# Designing a minibinder for Ant19

The target is Ant19, from Streptomyces: MTDNLAAQSPSTSGDAEAAAEVVRRIWAQVLEVSPDSVDVHHSDFFEMGGYSLLALQAIGRILAEYGVDEVEAVEWEGELLNRLFENATPMTQAEFLAEKGCGTPSAANSTHV

The starting design is a 90-residue minibinder: SEEERRERERLRRELDDLERELERKKRELERSPRSGSRAYRLLIADAARAIEEIREYKRNIGEIPIERIEAYIQYVERFLDIIERQLEAA

The predicted pose of the binder on its target:
């Protein structure tokens, strides 16, 4: 008897796509560029003039957008930055957020910043 | 004011301490077998940038709003934590 384990959804691409738009907007804000200049699949945060301290600012805003509490945010910050060092695209951060179930921002944090 | 001057002197000393700690951590990253990795190269470059920014904050310590100096110190402290985590993970 074979269970259909392929029916499991290992990740939700809709959640990652929603998170990528949030990440793109926040990157544009911290880098002071147009959101249209940020390609979620190919733009590299550090090649666009970003640096580690600026990445921390961006990560902080992203986690606040999703209502992540301060204790958990500290834990996730390190992993997000580690992954960014390996592949510095918005999609890398979006995929982490989707893995954590954070595809859509919380309504309490739906403010323009 | 005299209170503001004392606070700026305290912040300058904190910036001195952070500059020295960044210099030590930068050397530790540079000496690591992982110094050629992307993560270490970025951290080394960013540590060098932070050191120069700290020097600029110190040169302008009397003119920069105290709140901005305090916020910058907090971000440098978080950056140092990240360097330390990278060094410990190796």
């Amino acid at each position: 008897m074979t269970d259909n384990l392929a029916a499991q959804s290992p990740s939700t691409s809709g959640d990652a796509e929603a998170a990528a738009e949030v990440v793109r907007r926040i990157w544009a804000q911290v880098l002071e560029v147009s959101p249209d200049s940020v390609d979620v699949h190919h733009s590299d945060f550090f090649e666009m003039g970003g640096y580690s301290l600026l990445a921390l600012q961006a990560i902080g805003r992203i986690l606040a957008e999703y209502g992540v509490d301060e204790v958990e945010a500290v834990e996730w910050e390190g992993e997000l930055l580690n992954r960014l060092f390996e592949n510095a695209t918005p999609m890398t951060q979006a995929e982490f957020l989707a893995e954590k179930g954070c595809g859509t921002p919380s309504a309490a944090n739906s403010t323009h910043v | 004011s005299e209170e503001e001057r004392r606070e700026r002197e305290r912040l300058r000393r904190e910036l001195d301490d952070l500059e020295r700690e960044l210099e030590r951590k930068k050397r530790e990253l540079e000496r690591s077998p992982r110094s050629g990795s992307r993560a270490y190269r970025l951290l080394i470059a960013d540590a060098a940038r932070a050191i120069e920014e700290i020097r600029e904050y110190k040169r302008n310590i009397g003119e920069i709003p105290i709140e901005r100096i305090e916020a910058y110190i907090q971000y440098v402290e978080r950056f140092l934590d990240i360097i330390e985590r990278q060094l410990e993970a190796a």

All structures and binding effects described here are computed predictions, not laboratory measurements.

## 1. What does R38H+L42F+F79S do?

Predicted binding is far weaker. In the starting design, R38 forms a salt bridge with target D44, L42 rests against target F46 and F85, and F79 lies on target S52 and L53. The mutant cannot be placed reliably on the target, so no single change can be blamed. The starting design remains the working design.

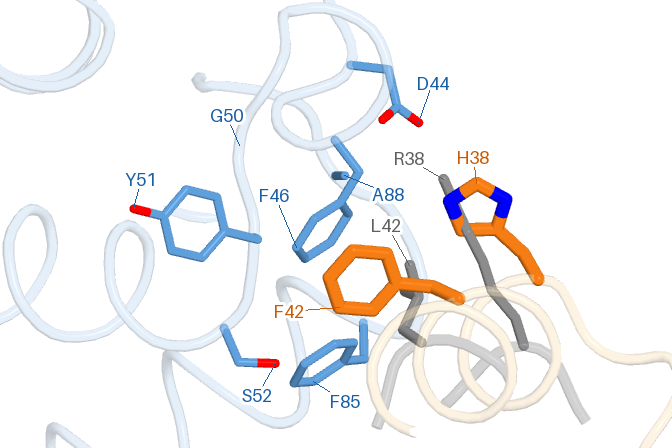
R38H and L42F near target D44, F46 and F85, with old side chains gray, new ones orange and target residues blue. Only one of the repeated predictions is pictured each time, with dashes for its possible hydrogen bonds; the discussion ignores those that don't recur across predictions.

## 2. How does E67P fare?

Predicted binding is essentially unchanged. Neither glutamate nor proline makes a lasting target contact from this spot in the binder's third helix. Proline often disrupts helices, but it seems tolerated here. The change is not kept.

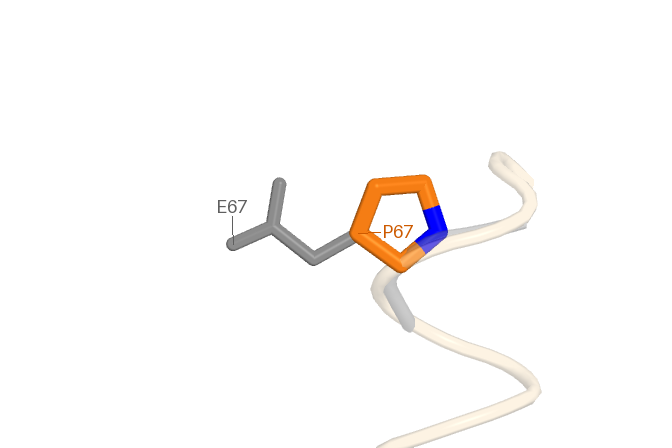
E67P, with the old binder laid onto the new pose and no target residue near enough to draw.

## 3. What comes of R49A+E84Q?

The pair makes little difference to predicted binding and is set aside. Alanine gives up the contact that R49, in the binder's second helix, makes with target Y51, while position 84 has no steady partner before or after. Binder R78 gains packing against target E77. The R49 contact appears dispensable, at least in this combination.

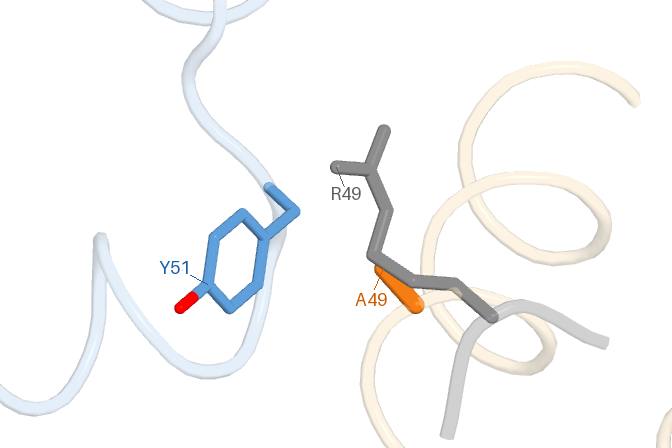
R49A beside target Y51.

## 4. What happens with A71E+I82Y?

This mutant is predicted to improve binding and becomes the working design. In the third helix, I82 touches target L56 and L81. Tyrosine leaves L56 but spreads across target G78, L81, N82 and F85, and hydrogen-bonds to N82. Elsewhere, binder E53 gains a hydrogen bond to target Y51, and binder Y72 meets target L53.

Position 71 has no steady contact in either form. That makes tyrosine, with its broad ring and polar tip, the likelier contributor, though this mutant cannot separate the two changes.

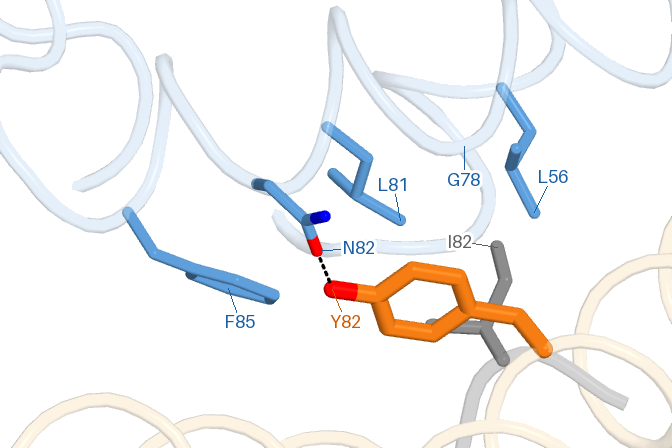
I82Y among target L56, G78, L81, N82 and F85.

## 5. Where does R78Y lead?

Predicted binding is weaker, so R78 stays. This third-helix arginine forms a salt bridge with target E77. Tyrosine instead lies against target L56 and E77 and hydrogen-bonds to the target backbone at V74 and G78. The new contacts apparently do not make up for the lost charge pair.

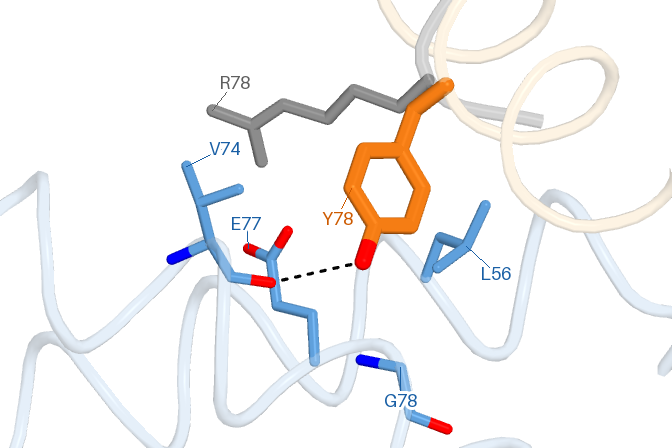
R78Y with target L56, V74, E77 and G78.

## 6. What is the effect of F79R?

It is predicted to impair binding severely and is dropped. From the third helix, F79 covers target S52, L53 and L56, whereas the arginine mutant finds no dependable pose. A charged side chain probably suits this largely nonpolar patch poorly. Mutant 1 also put a polar residue here and lost its pose, though alongside other changes.

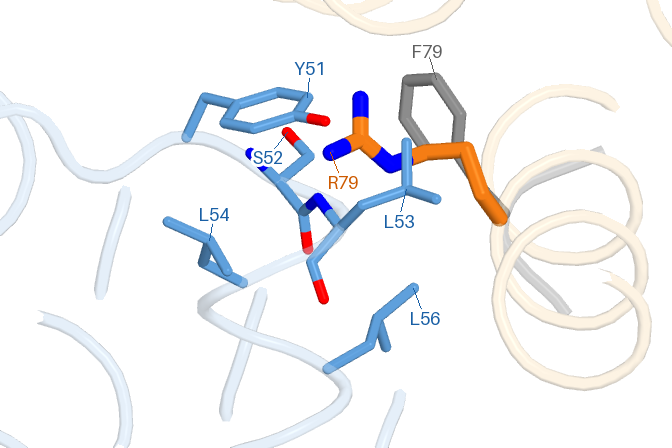
F79R, laid onto the earlier design's pose, near target S52, L53 and L56.

## 7. How does Y82L compare?

Leucine gives weaker predicted binding, and Y82 is retained. Of the tyrosine's partners on the target, G78, L81, N82 and F85, only L81 remains, and the hydrogen bond to N82 is gone. The binder also shifts, with its E53, Y72 and Y75 losing their respective contacts with target Y51, L53 and L56. This supports the idea that tyrosine drove the gain in mutant 4.

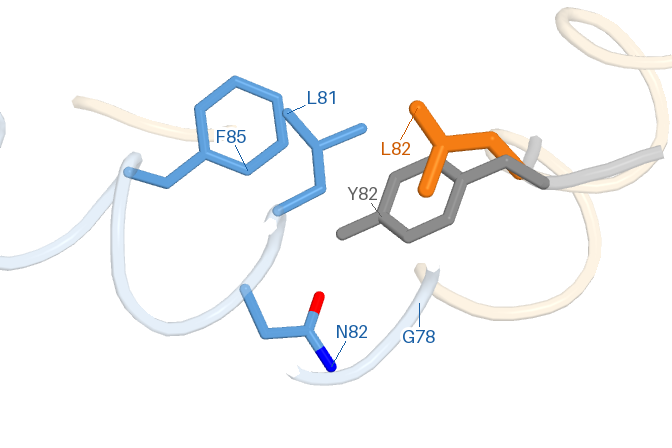
Y82L facing target G78, L81, N82 and F85.

## 8. What does Y75R do?

Predicted binding stays about level, and the change is not adopted. Y75, in the third helix, leans on target L56 and Q57, while arginine touches only Q57. The position evidently does not require an aromatic ring.

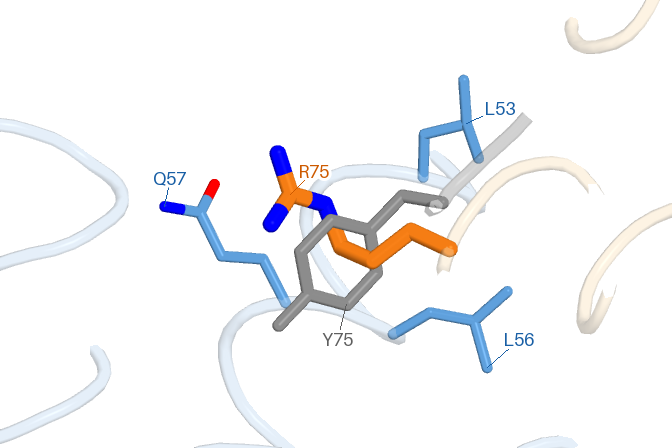
Y75R near target L53, L56 and Q57.

## 9. What about Y75L?

Predicted binding is stronger, and L75 joins the working design. Leucine has the same target partners as tyrosine, L56 and Q57, so the contacts alone do not explain the gain. A compact nonpolar side chain may fit this surface more comfortably, and leucine is also a good helix former.

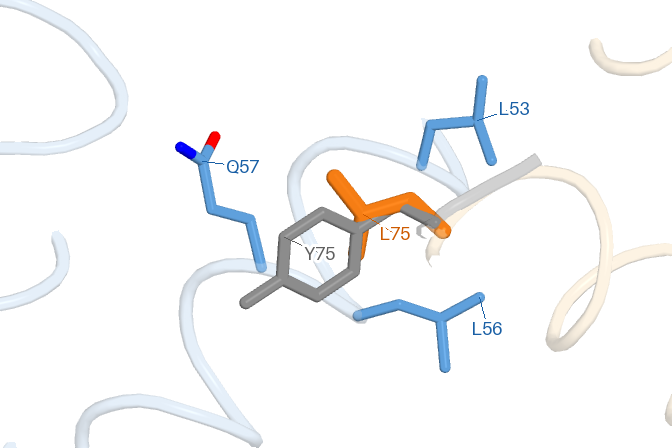
Y75L near target L53, L56 and Q57.

## 10. What comes of S35R+L42F?

Together they are predicted to improve binding, and both are carried forward. Binder position 35 lies in a loop and has no stable target contact with either residue. In the second helix, L42 by now touches only target F85, while phenylalanine reaches target F46 as well. Packing among aromatic rings is a plausible cause, although S35R may contribute. The result also shows that L42F, part of mutant 1, is not harmful in every setting.

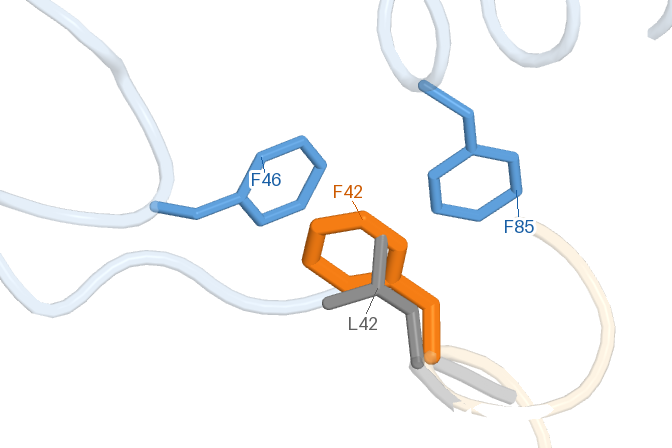
L42F beside target F46 and F85.

## 11. How does A50Y+Q86H fare?

The mutant's predicted binding is weaker, and neither change is kept. A50, in the second helix, only grazes target L53. Tyrosine presses against target Y51 and L53 and hydrogen-bonds to the S52 side chain and the backbone of S52 and L53. Binder position 86 just brushes target N82 either way.

Binder R38 and A39 gain contacts with target D44 and F85, but binder D46, E53 and L75 lose contacts with target S52, Y51 and L56, respectively. The bulky tyrosine may be crowding out existing interactions, though Q86H cannot be excluded.

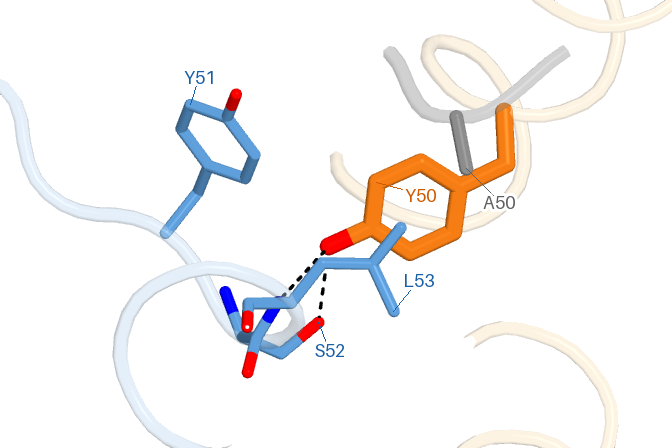
A50Y against target Y51, S52 and L53.

## 12. What happens with A48G+L75Y?

Predicted binding is much weaker, so the working design stands. Binder position 48 makes no steady contact, and position 75 still meets target L56 and Q57, leaving the loss unexplained by contacts. Restoring tyrosine reverses the gain of mutant 9, and glycine may add to the cost by loosening the second helix.

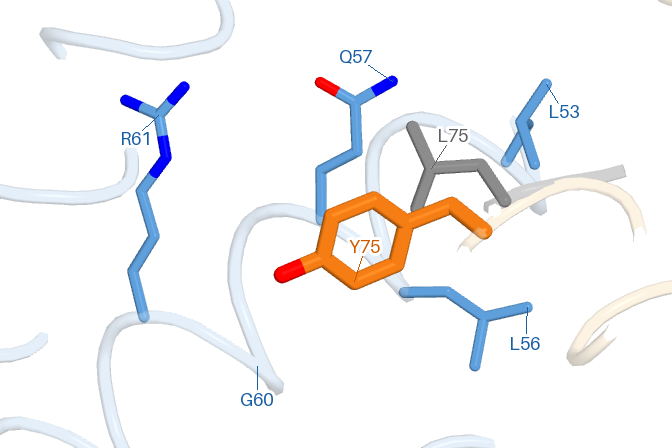
L75Y near target L56, Q57 and their neighbors.

## 13. Where does E7T+A39L+Y72L lead?

The trio is predicted to improve binding and enters the working design. In the second helix, A39 hardly reaches target F85, whereas leucine sits against the ring. In the third, L72 keeps only a trace of Y72's contact with target L53. Position 7, in the first helix, has no regular partner.

Binder V76 now meets target L53, and binder E71 hydrogen-bonds to target Q57. Lost are binder E53's hydrogen bond to target Y51 and binder F79's contact with target L56. Better nonpolar coverage of F85 could explain the gain, but no change is tested alone.

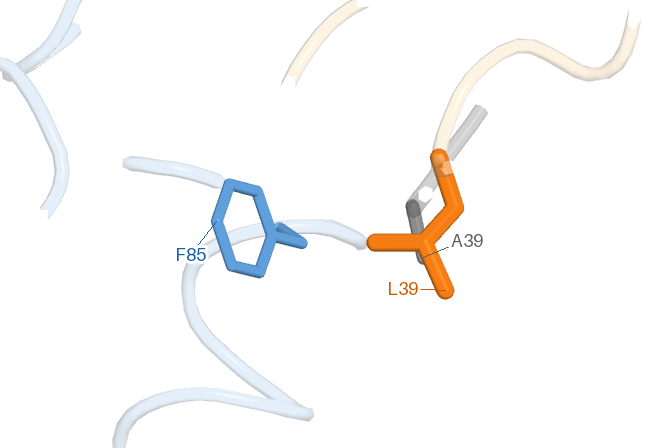
A39L beside target F85.

## 14. What is the effect of D46G?

Predicted binding falls sharply, and D46 stays. This second-helix aspartate nestles against target Y51 and S52 and hydrogen-bonds to both the side chain and backbone of S52. Glycine leaves only a faint touch on S52.

Binder F42 and F79 pick up target S52 and L56, but binder L43 and Y82 lose target F85, and binder R49 loses its hydrogen bond to the target's G49 backbone. The carboxylate probably anchors the binder, though glycine's flexibility may also matter.

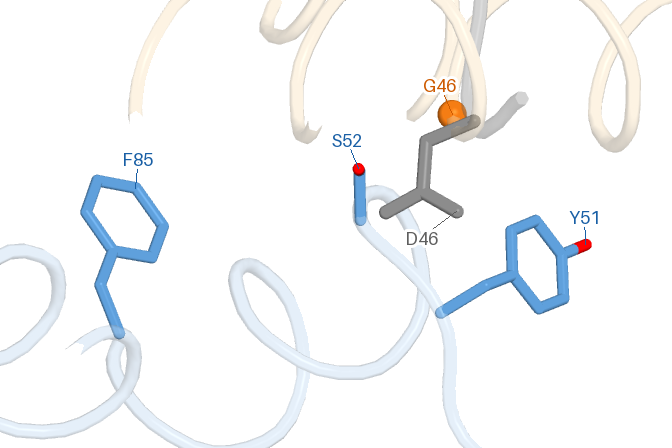
D46G with target Y51, S52 and F85.

## 15. How does Y82Q compare?

Glutamine is predicted to impair binding greatly and is discarded. In the working design, Y82 lies on target L81 and F85 and hydrogen-bonds to target N82. Glutamine trades all of that for a hydrogen bond to target E77, while binder F79 regains target L56. Taken with isoleucine and leucine, this suggests that the site prefers a large ring with a polar tip to either a purely aliphatic or a flexible polar side chain.

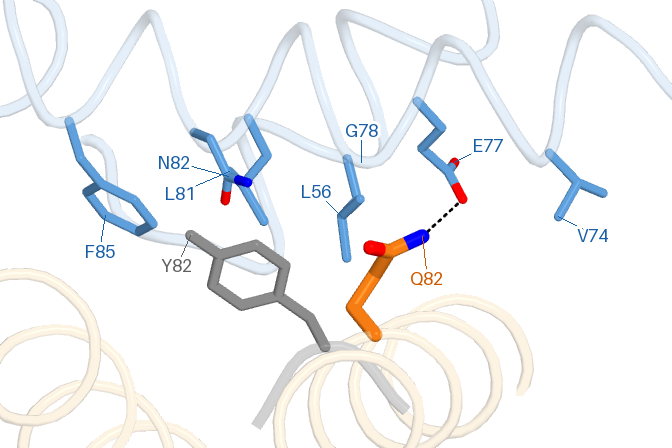
Y82Q among target E77, L81, N82 and F85.

## 16. What does A50R+E71I do?

Predicted binding is far weaker, and both changes are left behind. Beforehand, A50 touches target L53 and E71 hydrogen-bonds to target Q57. Afterward, the complex cannot be modelled with confidence. A long, charged residue may not fit beside L53, and isoleucine's side chain cannot hydrogen-bond, so either change could be responsible.

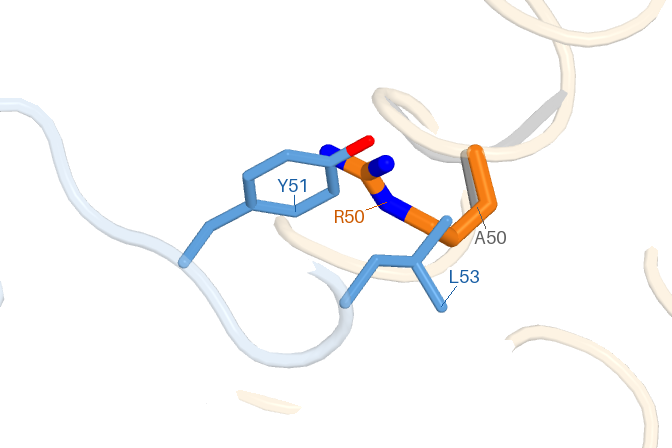
A50R, laid onto the earlier design's pose, near target Y51 and L53.

## 17. What comes of E53R?

Predicted binding hardly moves, and E53 remains. Glutamate and arginine both just skim target Y51 from the binder's second helix. With so little contact, even reversing the charge seems not to matter.

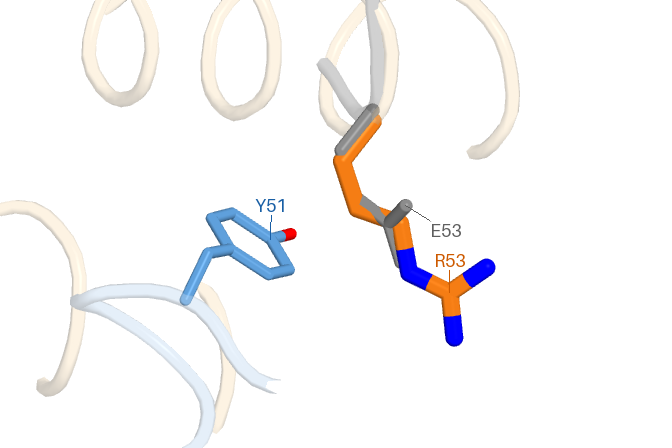
E53R near target Y51.

## 18. How does L75N fare?

The change is predicted to impair binding and is not kept. Asparagine still touches target Q57 but loses target L56. Binder E71 swaps its hydrogen bond to Q57 for packing there and a salt bridge with target R61, and binder R78 adds packing against target E77.

Losing L56 cannot be the whole story, since arginine lost it without penalty relative to tyrosine. Of the residues tried here, leucine may best combine compact size, nonpolar surface and a preference for helices.

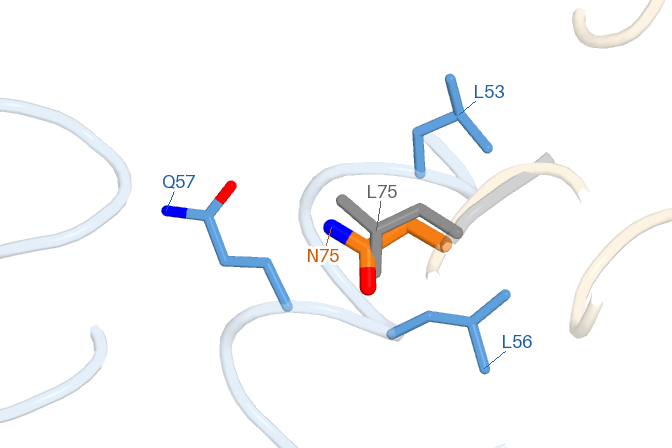
L75N near target L53, L56 and Q57.

## The final design

The best design is mutant 13, which differs from the start by E7T+S35R+A39L+L42F+A71E+Y72L+Y75L+I82Y. Its predicted binding is far stronger than the starting design's, and its interface is modelled with confidence.

Its sequence is: SEEERRTRERLRRELDDLERELERKKRELERSPRRGSRLYRFLIADAARAIEEIREYKRNIGEIPIERIEELIQLVERFLDYIERQLEAA

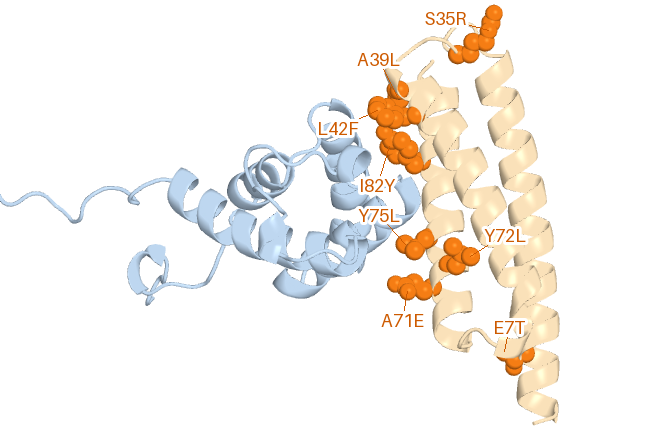
The final complex, with the target pale blue, the binder pale orange and side chains that differ from the start as orange spheres.

## What Ant19 wants from a binder

The predictions favor nonpolar coverage of two target patches by the binder's second and third helices. Around target F85 sit binder L39, F42, L43 and Y82, with the tyrosine also reaching target L81 and hydrogen-bonding to target N82. Around target L53 and L56 sit binder A50, L75, V76 and F79. Single changes support tyrosine at 82, phenylalanine at 79 and leucine at 75, while L39 and F42 were only tested in combinations.

They also favor well-placed polar partners: aspartate at binder position 46 for target S52, and arginine at 78 for target E77. Binder E71 hydrogen-bonds to target Q57, although its own contribution is unresolved.

In the binder, the predictions argue against glycine at 46, tyrosine at 78, arginine at 79, asparagine at 75, and leucine or glutamine at 82. Bulky residues at 50 and glycine at 48 are suspect too, though neither was isolated. Extra contacts are no guarantee of stronger predicted binding when they come at the expense of existing ones.